Designing a nanobody against a phage gp6-like head-tail connector protein

The site on this gp6-like head-tail connector protein, from a Chloroflexota bacterium, is a helical surface where hydrophobic side chains lie among acidic and basic ones. A nanobody has to cover the greasy parts without stranding polar groups away from water or a partner. The structures and all effects on binding described here are computed predictions, not measurements.

Target: MPEFTLRENADRYLLEEITLKQLMAHVDEDIIEDFRYGERDIEESKLASALLCFFIEGTHVKEIHGHFDEETFRQEIAAHLYMKQLNGAKAATAAS

Starting nanobody: EVQLVESGGGTVQPGGSLRLSCEVSGTLNILSVLGWDRQAPGKQRELVATIANDGYTHYADSVKGRFAISRDKDKNTVYLEMNNLKPEDTAVYYCDVKEINLGELSVDRSWGQGTQVTVSS

Predicted starting complex, target first:
């Protein structure tokens, strides 16, 4: 069983507690474990898919310039995790 | 082995729309991400849009709000709806399968033959 949720590992990555390779290994394990056992919070599964897409986007710079675009990757993760929270607060205010 | 066949390209005027289709044959693993890249003559390949197995989509900034990627799992087909087309969208568009290579922190890709999109007056 994983010690941390994928959300927690994404936060650990943003805090520089784990490396890019460690984060992506957790994404890989998360998707494989969901496939093998059929157990997943839908939000954890969506996050895994988002991280795959963000990583793929970041590899374009590596293919051209020889280094992964980690700054954009971090920005995409942060936006996914925290901009949604801000938008949710705005939507709730508008509705009330 | 995965095979990808694109269709739906053509010539349109600025502001026009096109819908690209990609038929995917073969077996995809659960870690695969489908997508569209494009390459204009004399330019480097550029990522356009991706769609993960669960339907999560992601777009390049240059096409966000104008392009929409979707997938029909029953037909094993990926679509790219392209609206408000601009001359800078002129390129060969490739449907592809993207797989992460953790050893090199890179992405392995399988590509179709591409379909030409030309935006000109």
């Amino acid at each position: 069983m994983p010690e941390f949720t994928l959300r927690e590992n994404a936060d650990r990555y943003l805090l520089e507690e784990i490396t890019l390779k460690q984060l992506m290994a957790h994404v890989d394990e998360d998707i494989i474990e969901d496939f093998r056992y059929g157990e997943r919070d839908i939000e954890e599964s969506k996050l895994a898919s988002a991280l795959l897409c963000f990583f793929i986007e970041g590899t374009h710079v590596k293919e051209i310039h020889g280094h992964f675009d980690e700054e954009t990757f971090r920005q995409e993760i942060a936006a996914h995790l925290y901009m949604k929270q801000l938008n949710g607060a705005k939507a709730a205010t508008a509705a009330s | 082995e995965v095979q990808l066949v694109e269709s739906g390209g053509g010539t349109v005027q600025p502001g026009g729309s096109l819908r690209l289709s990609c038929e995917v044959s073969g077996t995809l693993n659960i870690l695969s991400v489908l997508g569209w890249d494009r390459q204009a003559p004399g330019k480097q390949r550029e990522l356009v849009a991706t769609i993960a197995n669960d339907g999560y989509t992601h777009y390049a900034d240059s096409v966000k709000g104008r392009f929409a990627i979707s997938r029909d799992k029953d037909k094993n087909t990926v679509y790219l709806e392209m609206n408000n087309l601009k001359p800078e969208d002129t390129a060969v568009y490739y449907c592809d399968v993207k797989e992460i290579n953790l050893g090199e922190l890179s992405v392995d890709r399988s590509w179709g033959q591409g379909t030409q999109v030309t935006v000109s007056s």

Numbering runs sequentially along each chain, not by an antibody scheme. Each step mutates the nanobody and is compared with the parent sequence, the best design up to that point.

1. A52G removes a CDR2 methyl group that only grazes target S49 and C53. The predicted effect is strongly negative. Glycine makes no steady contact, and nanobody V33 and V107 lose target L52 and I56, respectively. A more flexible CDR2 backbone may be responsible.

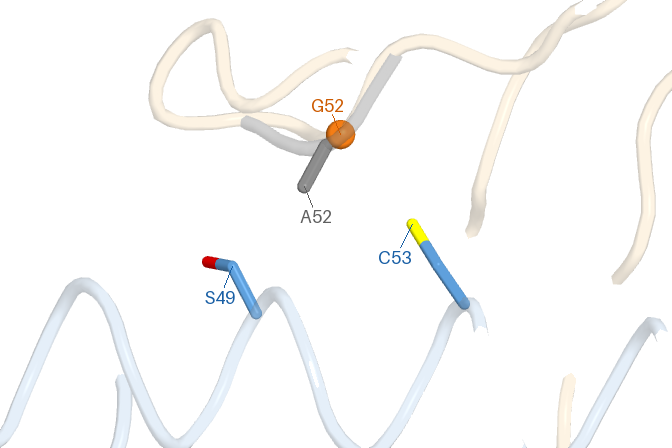
A52G beside target S49 and C53, with the old side chain gray, the new one orange and target residues blue. Throughout, dashed lines are the polar contacts of just the one model drawn; some don't hold up in repeat predictions, and the text doesn't count them.

2. D54Y and H58V alter CDR2, where D54 hydrogen-bonds to target S49, and H58 lies against target C53 and F54 and hydrogen-bonds to E57. The pair ranks far lower. Y54 reaches target D34, E39 and S45 instead, while V58 touches C53 and E57. Both original hydrogen bonds are gone, and either loss could matter.

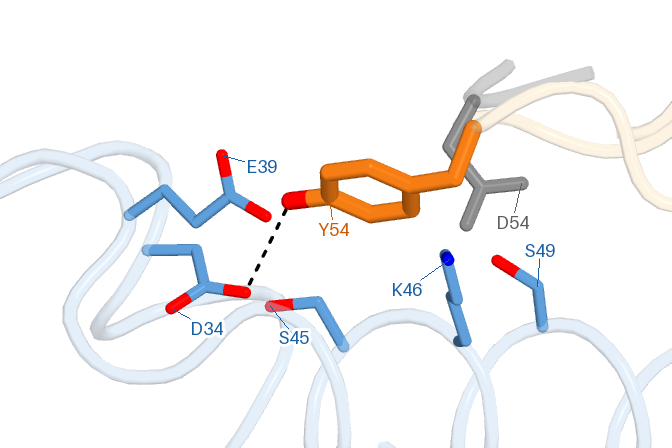
D54Y with target D34, E39, S45, K46 and S49.

3. D54L replaces the partner of target S49, and L102Q changes a CDR3 leucine resting on target M24 and D28. Together they are predicted to destabilize the complex severely. L54 meets target F35 and S45, and Q102 hydrogen-bonds to the backbone of M24 and V27. These contacts apparently cannot replace the aspartate's bond and the leucine's packing.

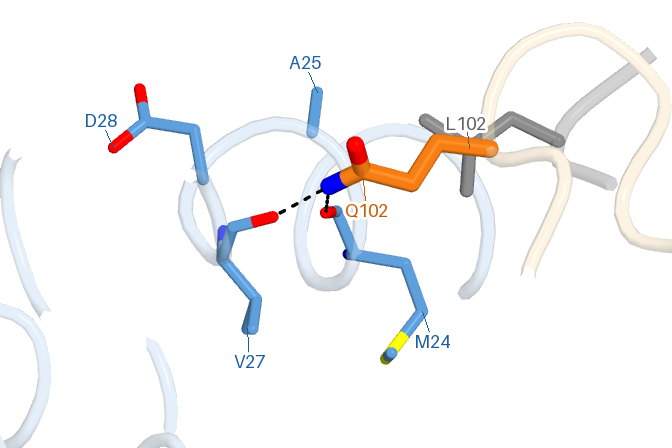
L102Q with target M24, A25, V27 and D28.

4. T50S and Y56R change a threonine brushing target C53 and a tyrosine spread across target S49, A50, C53 and H80. The variant ranks much lower. The model cannot place it reliably, so there are no new contacts to interpret.

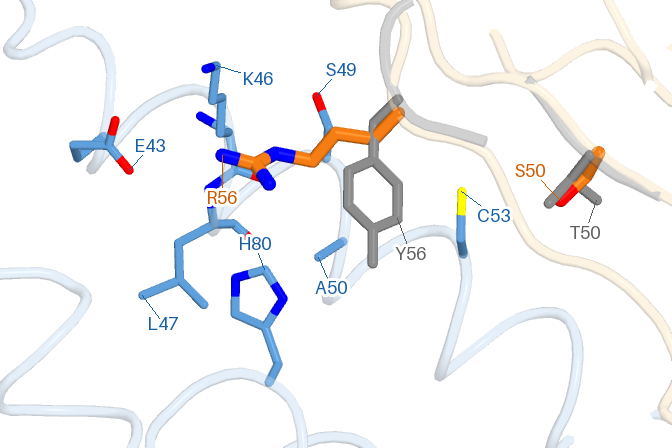
Y56R and T50S laid onto the parent's pose, near target S49, A50, C53 and H80.

5. N29S and I30V shorten CDR1 side chains. N29 has no steady partner, while I30 lies on target I31, I32 and F35. The predicted effect is about neutral. S29 stays free and V30 keeps target I31 and F35, so a smaller hydrophobe seems sufficient. The parent sequence stays.

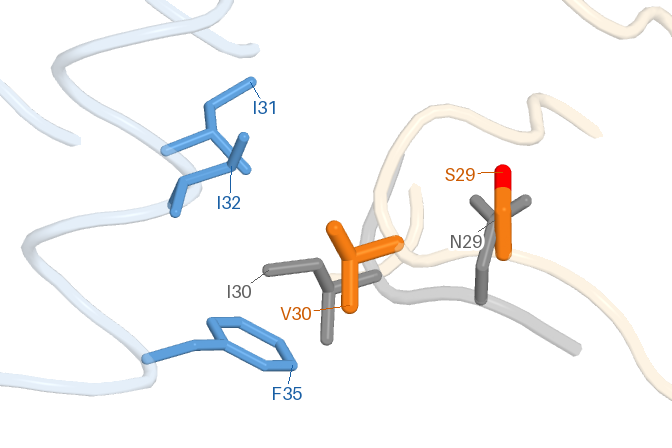
I30V and N29S with target I31, I32 and F35.

6. V33I, D54K and S106G alter a valine on target L52 and I56, the aspartate bonded to target S49, and a serine skimming target F55, T59 and K62. The predicted effect is large and negative. No dependable pose emerges, leaving crowding, charge reversal and loop flexibility all as possible causes.

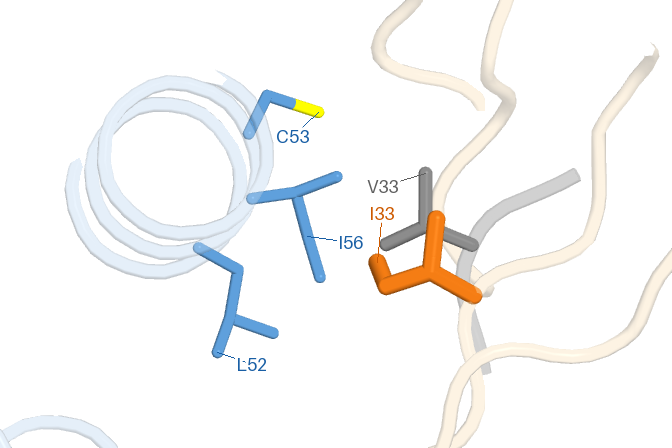
V33I with target L52, C53 and I56.

7. D54H and Y56M replace the CDR2 residues that share target S49, with Y56 also covering A50, C53 and H80. This design ranks far below the parent sequence. Its placement is uncertain. Every replacement of D54 has fared badly, which suggests the aspartate matters, though it has never been changed alone.

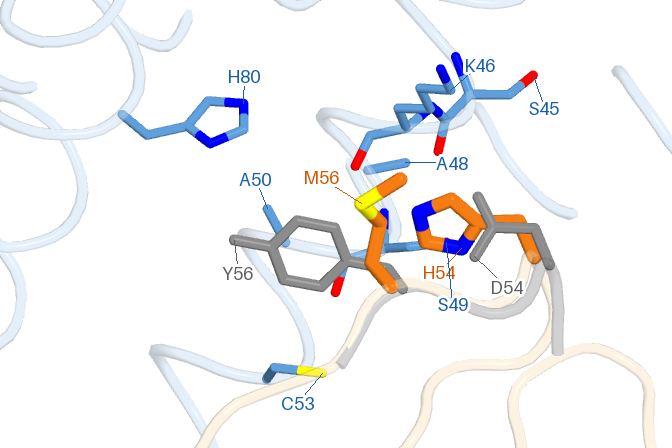
Y56M and D54H laid onto the parent's pose, near target S45, S49, C53 and H80.

8. L31F, I100E and L105Y come together. L31 touches target D28 and I31, I100 touches target L52 and F55, and L105 lies on target K21 and F55 with a backbone hydrogen bond to K62. The ranking is essentially unchanged. F31 adds target I32, Y105 shifts toward L20 and F68, and E100 keeps its packing but brings negative charge near D28. Gains and losses may cancel, and the parent sequence is retained.

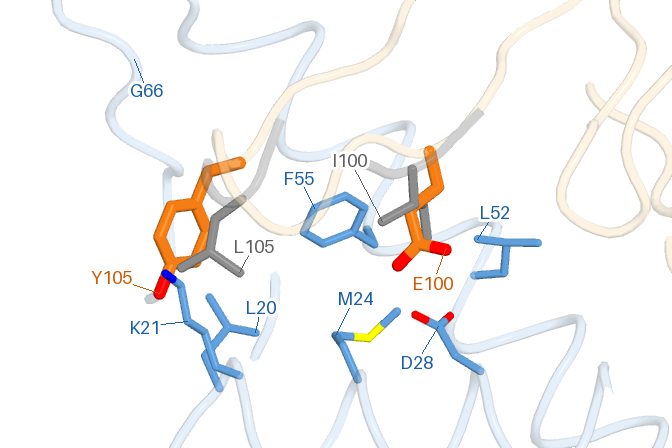
L105Y and I100E with target L20, K21, D28, L52 and F55.

9. K98Y swaps a CDR3 lysine that leans on target I56. The mutation is predicted to stabilize the complex. Tyrosine keeps I56 and also reaches target H60, so the ring plausibly covers more of this helix. Y98 enters the parent sequence.

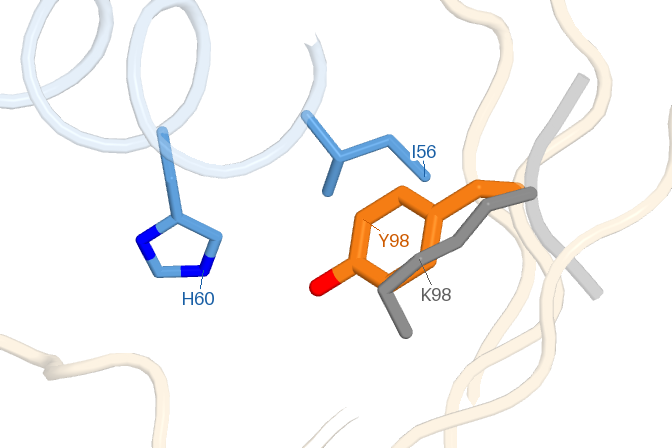
K98Y with target I56 and H60.

10. L31T changes a leucine now touching target I31, and R109H changes an arginine salt-bridged to target E63. The predicted effect is positive, and both are carried forward. T31 keeps its partner, while H109 both hydrogen-bonds to E63 and rests against it. Framework R45 gains a backbone hydrogen bond to target H60 as Y98 leaves that residue. The closer fit around E63 may help, but the mutations are not separated.

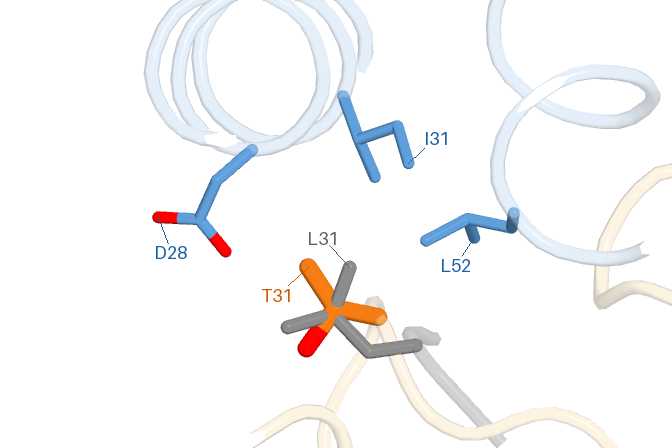
L31T with target D28, I31 and L52.

11. L102W, S106L and V107H enlarge CDR3 side chains. L102 sits on target M24, A25 and D28, S106 skims target F55 and T59, and V107 contacts target F55, I56 and T59. The combination ranks lower. W102 moves off M24 toward target E29, neither L106 nor H107 finds a steady partner, and nanobody L105 loses its bond to target K62. The extra bulk probably unseats the loop.

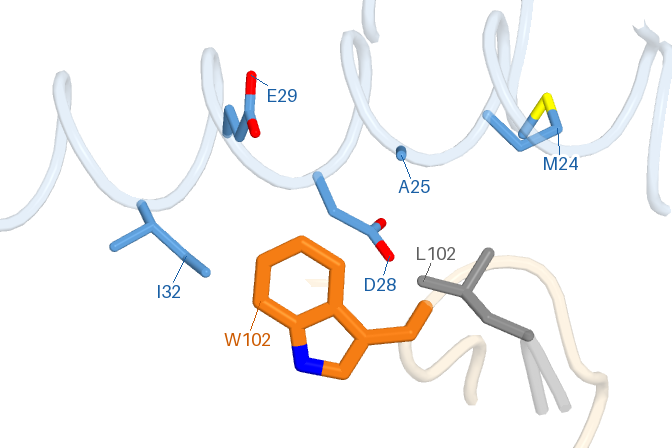
L102W with target M24, A25, D28 and E29.

12. I30P, Y98K and E99D change an isoleucine on target I31 and F35, the tyrosine on target I56, and a glutamate without steady contacts. The design ranks higher and becomes the parent sequence. P30 lies against target I32 and F35, the restored K98 keeps I56, and D99 stays free. Proline may stiffen CDR1 while supplying nonpolar surface, although its share is unknown. The tyrosine appears dispensable in this setting.

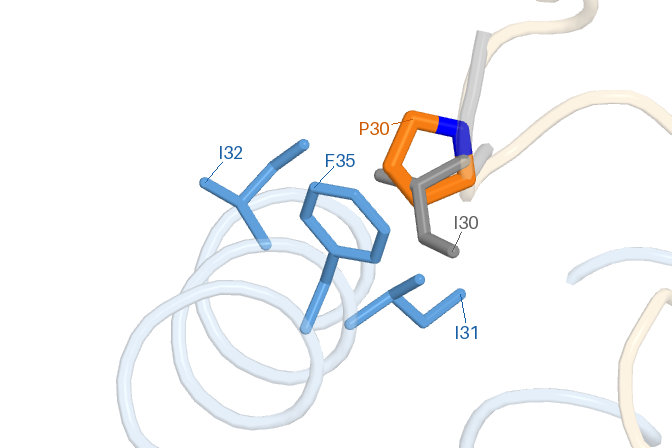
I30P with target I31, I32 and F35.

13. H109K replaces the histidine that hydrogen-bonds to and leans on target E63. The complex is predicted to be destabilized. Lysine forms a salt bridge with E63, as the original arginine did. An exposed ion pair on a flexible side chain seems worth less here than the ring's combination of bonding and packing.

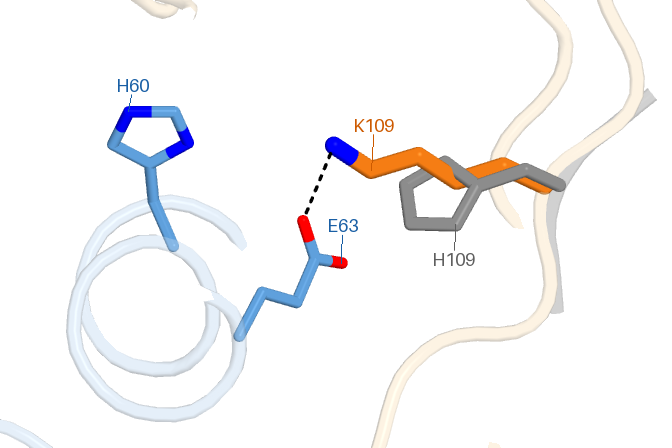
H109K with target H60 and E63.

14. Y56R and L105I alter the tyrosine over target S49, A50 and C53 and the leucine at target K21, F55 and K62. The predicted effect is negative. R56 keeps the same neighbors and I105 adds target L20 and F68, but framework Q44 and R45 lose target I64 and H60. The framework may be pulling away. Since R56 can sit here, arginine alone need not explain step 4.

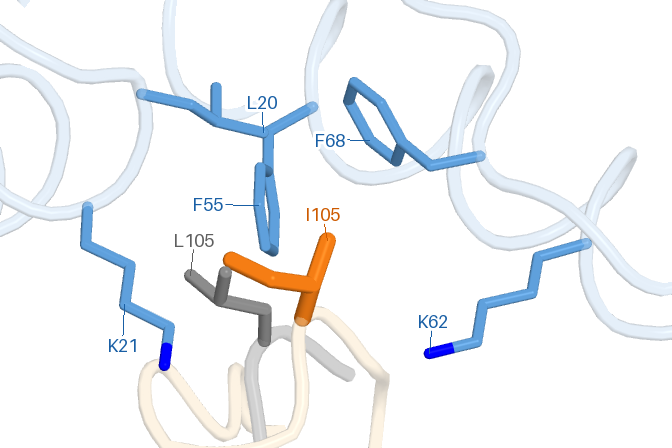
L105I with target L20, K21, F55, K62 and F68.

15. P30R, V33A and G103E change the proline on target I32 and F35, the valine on target L52 and I56, and a glycine just reaching target K21. They are predicted to destabilize the complex. E103 gains a salt bridge to K21, but R30 keeps only F35 and A33 hardly reaches its partners. Lost hydrophobic packing probably outweighs the new charge pair.

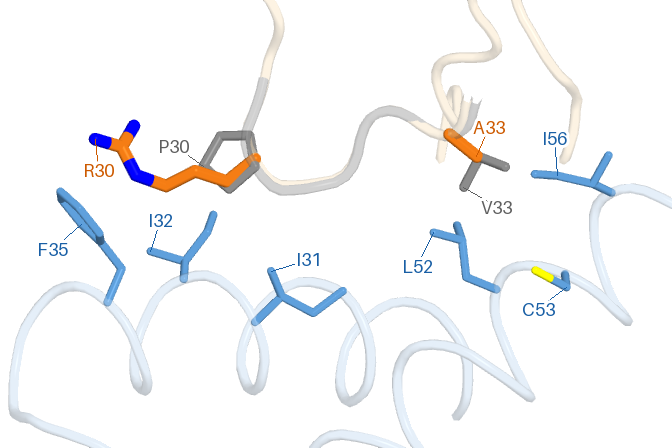
P30R and V33A with target I32, F35, L52 and I56.

16. P30S alone replaces the ring resting on target I32 and F35. It ranks below the parent sequence. Serine only brushes target I31 and I32 and leaves F35. Because isoleucine and valine also serve here, the missing nonpolar surface is a likelier cause than flexibility alone.

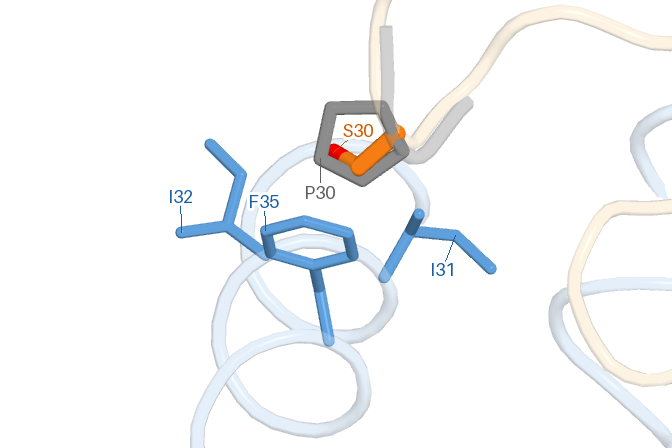
P30S with target I31, I32 and F35.

The best design comes from step 12 and carries I30P, L31T, E99D and R109H. It ranks far above the starting nanobody, and its interface is predicted with confidence.

Final nanobody: EVQLVESGGGTVQPGGSLRLSCEVSGTLNPTSVLGWDRQAPGKQRELVATIANDGYTHYADSVKGRFAISRDKDKNTVYLEMNNLKPEDTAVYYCDVKDINLGELSVDHSWGQGTQVTVSS

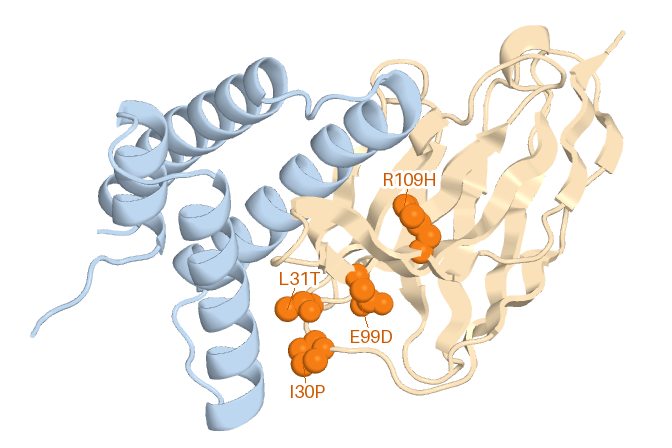
The final complex, with the target pale blue, the nanobody pale orange and side chains that differ from the start as orange spheres.

The predictions favor compact nonpolar side chains over this target's hydrophobic patches: nanobody P30 at target I32 and F35, V33 at L52 and I56, and L102, L105 and V107 along the stretch from K21 and M24 to T59. In CDR2 they favor keeping A52, D54, Y56 and H58 against target S49 through E57, though only A52 is tested alone. At target E63, histidine 109 is preferred to lysine, with the framework staying against target H60 and I64. Positions 31 and 98 appear more permissive. The predictions argue against glycine at 52, serine at 30, replacing D54, adding bulk at 102, 106 and 107 together, and giving up packing to gain a salt bridge.